The target was a nucleotidyltransferase domain protein from Rhodobacterales.

Target sequence: MQLQADKAKEMKMVSKGAELRAQHADLDRLVVLCQSELSAVQVWLFGSRARGDHHANSDFDILAILPDDAPDAAEDPITVFLLRRRSGLHADLLVARLTDFEGARDTVNTISFIVHREGVRLDV

Starting binder sequence: SMSPELMKEIYIAQFRSIVQAVKYAPDLSEEGKAHIKMRLAELKQLVGDEALFREVVEEGFASFKGLEEAEQAVEIVKRLLKELLN

Predicted structure:
Amino acid sequence: MQLQADKAKEMKMVSKGAELRAQHADLDRLVVLCQSELSAVQVWLFGSRARGDHHANSDFDILAILPDDAPDAAEDPITVFLLRRRSGLHADLLVARLTDFEGARDTVNTISFIVHREGVRLDV
Amino acid sequence: SMSPELMKEIYIAQFRSIVQAVKYAPDLSEEGKAHIKMRLAELKQLVGDEALFREVVEEGFASFKGLEEAEQAVEIVKRLLKELLN
């Protein structure tokens, strides 16, 4: 009986991001690659899949937050594309440095504005 | 060196990122429209070959087919691209 209470507590602590990664192995791979190869300090889902109003074939919109001292190579579109391709996920992968991401938090019509309000953390 | 096929995929991904920017900010000011046109022109220059650029655009738009949430952005980018290429 005590194990059932422990399971309920664990279920309450399971994030929406953790559920999505369990459901989509290629999403999980992409998050791991962002962390290991880009040193991403945060990884976010945004857009229709974060809001829950997506269609079955909607792309995943992913934003990886880089440390401010990340090398310029981590922002290179070729590097970002190849990393996304290796995951196998049908996604649009974008990157931003942490200071830029936080600085645009309240700037309307930016991805940072959208992500701070509707984004789902994938890195926790 | 990268294959032509892989480079085309990279160009399509960059084109998709331009459409994505409009998808999340569709109420473009005149400065916003100029910025999107600038990004399209930069991509055209990067691709270099006119026939390849047409393929990148064609396949890029096709990649949003059936995605209702992207329909407005696709139409906006089509219009801005037409203005750029005149």

All structures and effects described here were computed, and none was confirmed by experiment.

## Step 1: E68P

Binder E68, in helix 4, had no consistent contact with the target. Its replacement by proline was predicted to be helpful, and the variant became the parent sequence, the basis for further edits and comparisons. P68 rested against target H55, while binder Q20 lost its hydrogen bond to target D92. The rigid ring may have both offered the histidine a packing surface and steadied the start of the helix.

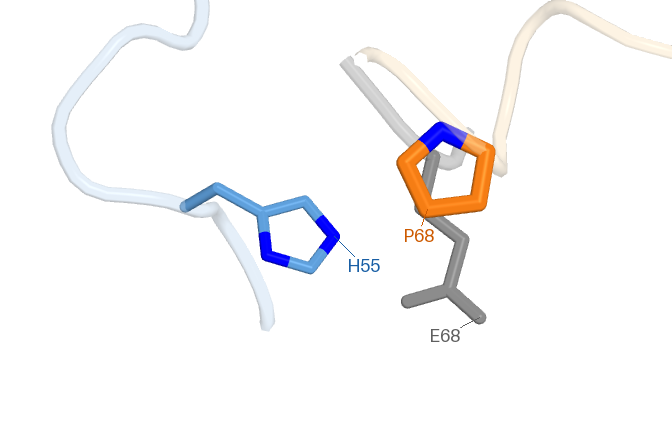
E68P beside target H55, with the old side chain in gray, the new one in orange and the target in blue. These views use one predicted model apiece and draw its polar contacts as dashes; only those that persist from model to model count as bonds in the text.

## Step 2: L6R and L67V

Binder L6, in helix 1, lay against target F81 and R85, and binder L67, in a loop, touched target N57. Replacing both was predicted to be very harmful, and the parent sequence was retained. The model could not place the variant with confidence. An arginine beside an aromatic ring and another positive charge may have fitted poorly, but this step did not separate the replacements.

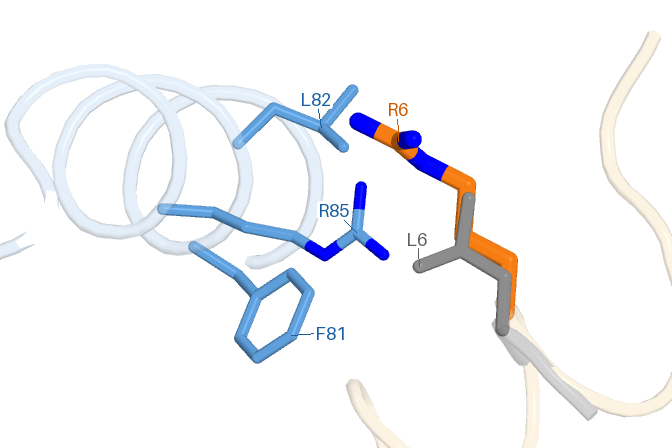
L6R near target F81, L82 and R85, with the variant superimposed on the parent's pose.

## Step 3: E9G

In helix 1, binder E9 leaned on target F81 and formed a salt bridge with target R85. The glycine variant was less likely to bind, by the model, and was set aside. No reliable arrangement of the complex emerged. Glycine has no side chain to supply either interaction, and its flexibility may also have weakened the helix.

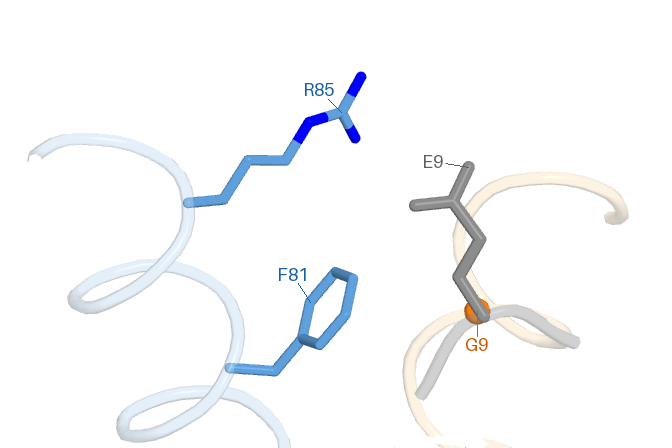
E9G with target F81 and R85.

## Step 4: Q14M and L67T

Binder Q14, in helix 1, contacted target P77, while binder L67 met target N57. Together, the replacements were predicted to be strongly harmful, and neither was kept. The variant's position on the target was uncertain. The cost could have come from losing the polar amide at 14, from putting a smaller, more polar residue at 67, or from both.

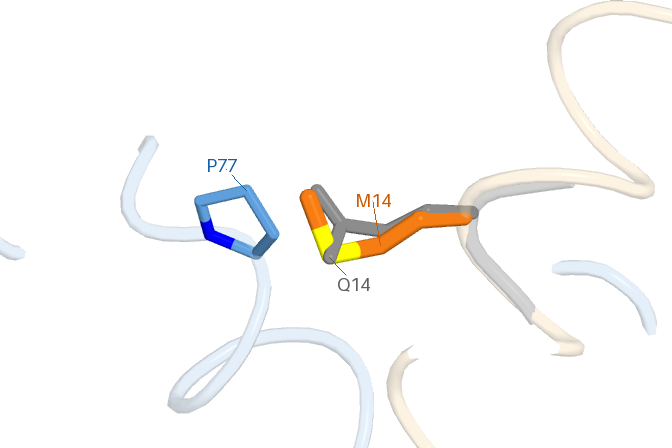
Q14M next to target P77.

## Step 5: I10M and E69H

Binder I10, in helix 1, sat against target I78 and F81, and binder E69, in helix 4, hydrogen-bonded to target S58. The model rated the double replacement less likely to bind, so the parent sequence stood. It gave no dependable binding geometry. Flexible methionine may have packed less well, or histidine may have failed to reproduce the glutamate's hydrogen bond; their effects could not be told apart.

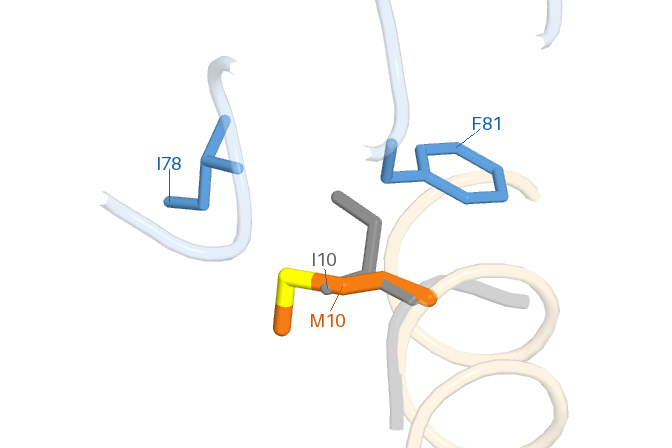
I10M with target I78 and F81.

## Step 6: Y24N

Binder Y24, at the end of helix 1, lay against target F46, G47, I111 and I114 and hydrogen-bonded to target D61. Asparagine here was predicted to be very harmful and was not adopted. The resulting complex was too uncertain for contacts to be assigned. This parent sequence probably depended on the broad packing of the ring, which a short amide could not match.

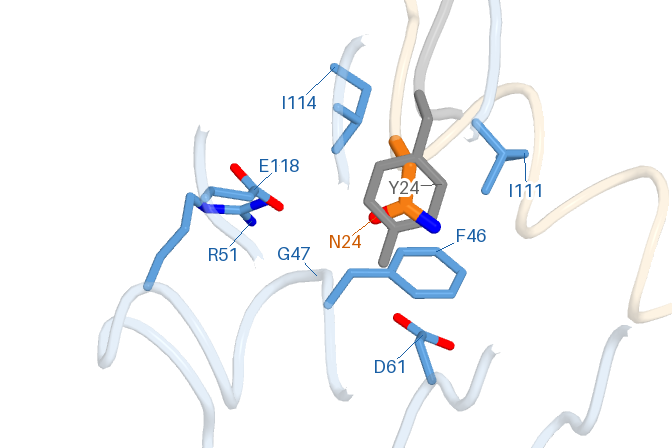
Y24N among target F46, G47, R51, D61, I111, I114 and E118.

## Step 7: L67G

Binder L67, in the loop before helix 4, rested on target N57. Its replacement by glycine was predicted to be harmful, and leucine stayed. G67 only grazed target H55, and binder P68 lost its packing against that histidine, although binder E69 gained a salt bridge with target R51. Removing the side chain probably reduced packing and loosened the loop that positioned P68.

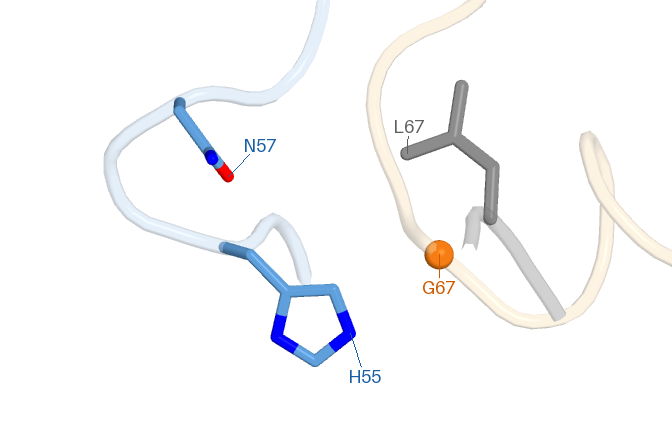
L67G near target H55 and N57.

## Step 8: R16M

From helix 1, binder R16 formed salt bridges with target D59 and D92. With methionine in its place, the design was far less likely to bind, by the model, and was dropped. No trustworthy placement was found. Methionine is long but uncharged, so the likely cause was the loss of a positive partner for these acidic residues.

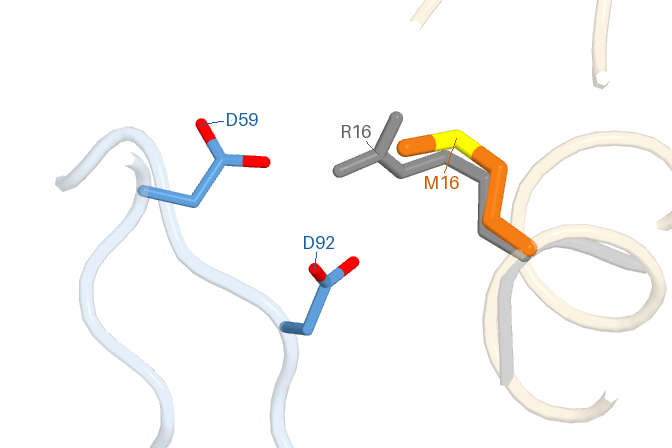
R16M with target D59 and D92, the variant overlaid on the parent's pose.

## Step 9: E69N

Binder E69 made a hydrogen bond to S58 in a target loop. The replacement by asparagine was predicted to be highly harmful, leaving the parent sequence unchanged. The model did not settle on a bound arrangement. Asparagine is shorter than glutamate and neutral, so reach, charge or both may have mattered here.

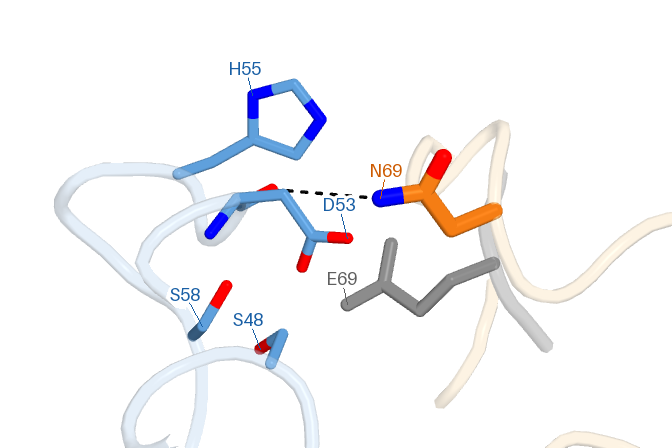
E69N with target S48, D53, H55 and S58.

## Step 10: I10F

Binder I10 touched the nonpolar side chains of I78 and F81 on a target helix. Phenylalanine was predicted to be very helpful, and this variant became the parent sequence. F10 kept those contacts and extended to target P77, which binder Q14 no longer touched; binder M2 also came to lie against target F81. The larger, flat ring probably covered this hydrophobic patch more fully and gave F81 an aromatic partner.

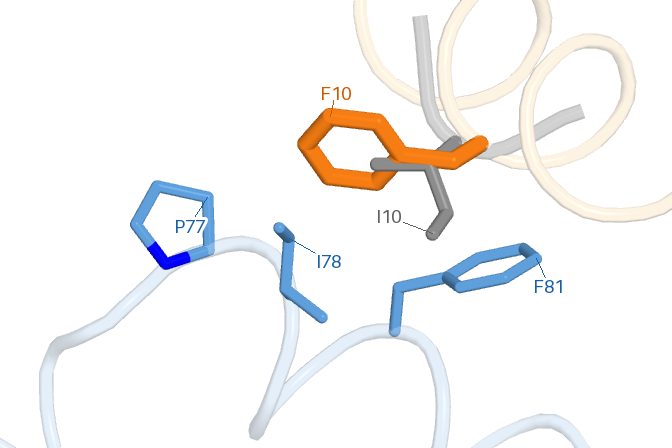
I10F against target P77, I78 and F81.

## Step 11: Q20N and Y24N

In this parent sequence, binder Q20, in helix 1, hydrogen-bonded to target D61 and D92 and also lay against D92. Binder Y24 touched target F46, G47, I111 and I114 and hydrogen-bonded to D61. With asparagine at both positions, the design was more likely to bind, by the model, and both replacements were carried forward.

N20 hydrogen-bonded to target D59, and N24 touched only target F46. New hydrogen bonds joined binder S17 to target D92 and the backbone of binder G66 to target N57. Binder M2 gained contact with target I78, while binder R16 lost its salt bridge to D92.

Y24N alone had been predicted to be very harmful in step 6, so its effect appeared to depend on context. Shortening both side chains may have let the helix form a different polar network, or F10, absent in step 6, may have made the tyrosine dispensable.

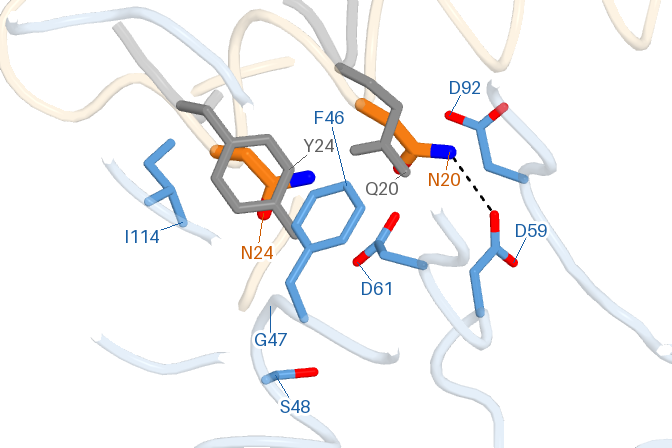
Q20N and Y24N with target F46, G47, S48, D59, D61, D92 and I114.

## Step 12: F10D

Binder F10 covered target P77, I78 and F81. Its replacement by aspartate was predicted to be severely harmful and was rejected. The variant could not be positioned reliably. A short, charged side chain would have left the hydrophobic patch poorly covered and been costly to bury, which probably explained the result.

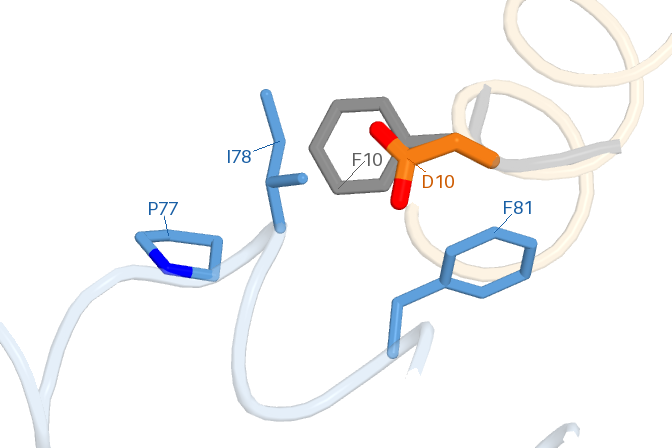
F10D near target P77, I78 and F81, with the variant superimposed on the parent's pose.

## Step 13: M7R

Binder M7 lay in helix 1 without any persistent target contact. Arginine was predicted to be harmless but offered no clear gain, so the parent sequence was kept. R7 likewise made no stable contact, and binder M2 lost its packing against target F81. The charge was presumably tolerated because it stayed outside the interface.

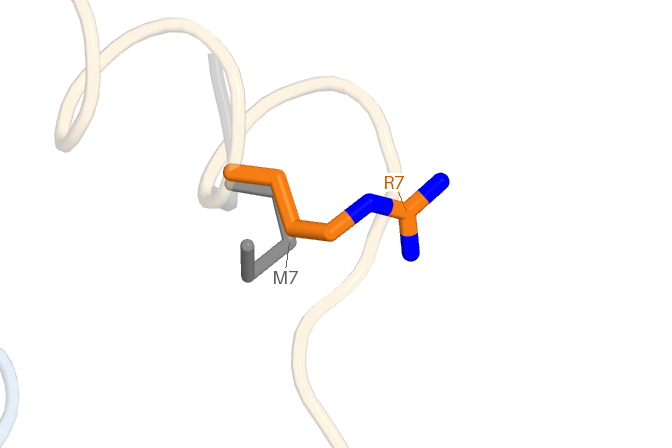
M7R, with no target residue near enough to be drawn.

## Step 14: F10Y

The ring of binder F10 lay across target P77, I78 and F81. The tyrosine variant was about as likely to bind, by the model, and did not displace the parent sequence. Y10 touched the same residues, although the backbone hydrogen bond from binder G66 to target N57 disappeared. The aromatic ring seemed to be the important feature, with the added hydroxyl making little difference.

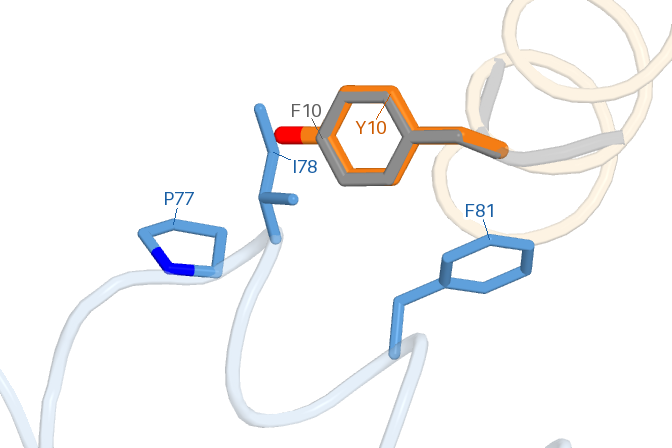
F10Y with target P77, I78 and F81.

## Step 15: L67V

Binder L67 by now contacted target H55, N57 and S58. The replacement by valine was predicted to be harmless, with no advantage, and was not carried forward. V67 touched only N57, and binder G66 lost its backbone hydrogen bond to that residue. Meanwhile, binder N20 gained a hydrogen bond to target D92, and binder E69 packed against target S48.

A smaller nonpolar side chain apparently sufficed. This pointed to L6R as the likelier source of harm in step 2, although the parent sequence had changed since then.

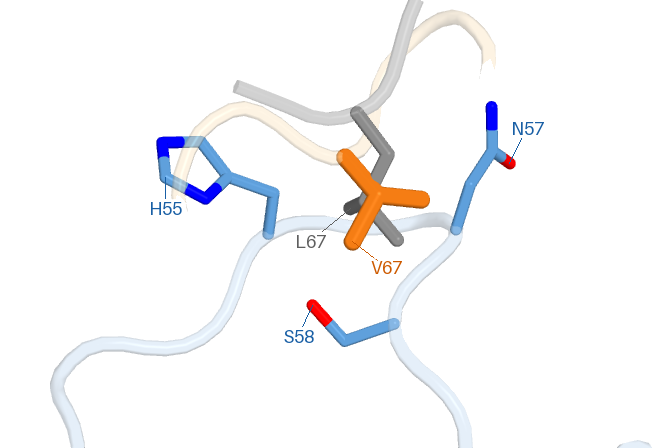
L67V beside target H55, N57 and S58.

## Step 16: D27N

Binder D27, in the loop after helix 1, only brushed target N109. Asparagine left the design about as likely to bind, by the model, and the parent sequence remained. N27 made the same marginal contact, suggesting that the negative charge contributed little at this edge of the interface.

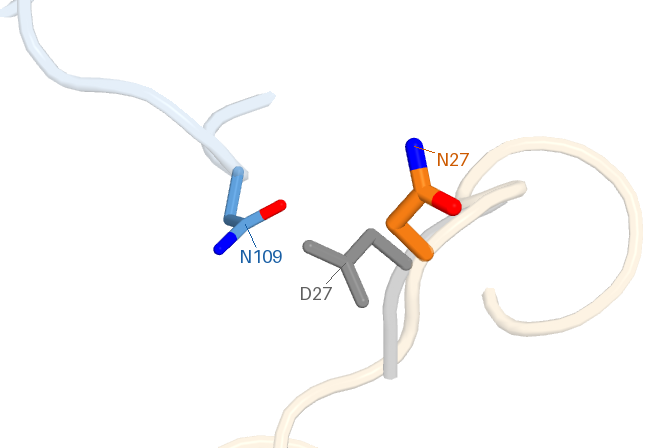
D27N near target N109.

## Step 17: F10S and N24Y

Binder F10 rested on target P77, I78 and F81, and binder N24 on target F46. The paired replacement was predicted to be very harmful and was discarded. S10 touched only F81, whereas Y24 reached target F46, D61, I111 and I114 and hydrogen-bonded to D61. Binder M2 and L6 gained contact with target L82, and binder M7 with target I78. However, the hydrogen bonds from binder S17 and N20 to target D92 and D59, respectively, were lost, as was the contact of binder L67 with target H55.

Loss of the ring at 10 was a plausible cause, consistent with step 12, but tyrosine may also have disturbed the polar network around N20. The added contacts evidently did not compensate.

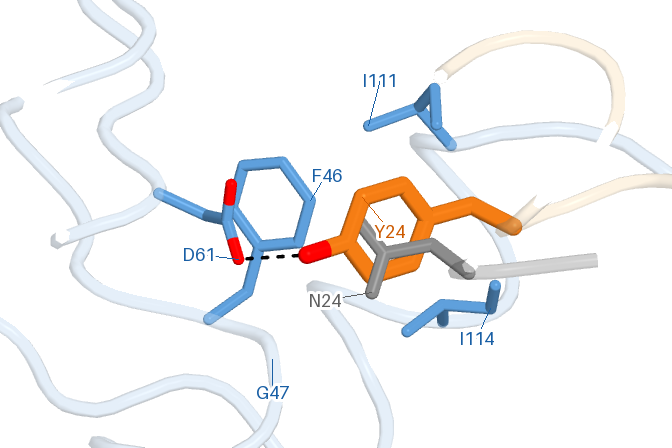
N24Y with target F46, G47, D61, I111 and I114.

## Final design and preferred interface

The best design was that of step 11, which carried I10F, Q20N, Y24N and E68P. It was far more likely to bind than the starting design, by the model, and its interface was predicted with confidence.

Final binder sequence: SMSPELMKEFYIAQFRSIVNAVKNAPDLSEEGKAHIKMRLAELKQLVGDEALFREVVEEGFASFKGLPEAEQAVEIVKRLLKELLN

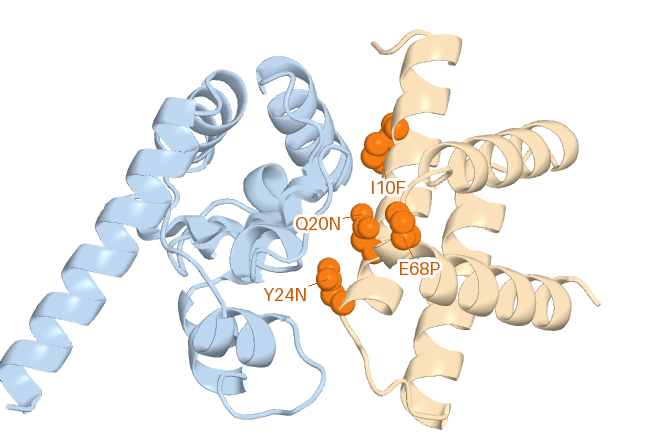
The whole final complex, with the target in pale blue, the binder in pale orange and the side chains that differ from the start as orange spheres.

At the hydrophobic patch formed by target P77, I78 and F81, the predictions favored an aromatic residue at binder position 10, either phenylalanine or tyrosine. Nonpolar binder M2, L6 and A13 added packing, and binder E9 both touched F81 and paired with target R85. Glycine at 9 and aspartate at 10 were disfavored, as, less certainly, were serine at 10 and arginine at 6, each tested only alongside another replacement.

At the acidic patch, the predictions favored positive charges and hydrogen-bond donors. Binder R16 and N20 engaged target D59, binder K23 paired with target D61, and binder S17 bonded to target D92. Uncharged methionine at 16 was strongly disfavored. Asparagine at 24, beside target F46, was favored only in a design that also held F10 and N20, so these positions were best judged together.

At the target loop spanning H55 to S58, the predictions favored leucine or valine at binder position 67, proline at 68 and glutamate at 69, which hydrogen-bonded to target S48, H55 and S58. The residues to avoid there, by the model, were glycine at 67 and the shorter, neutral asparagine at 69.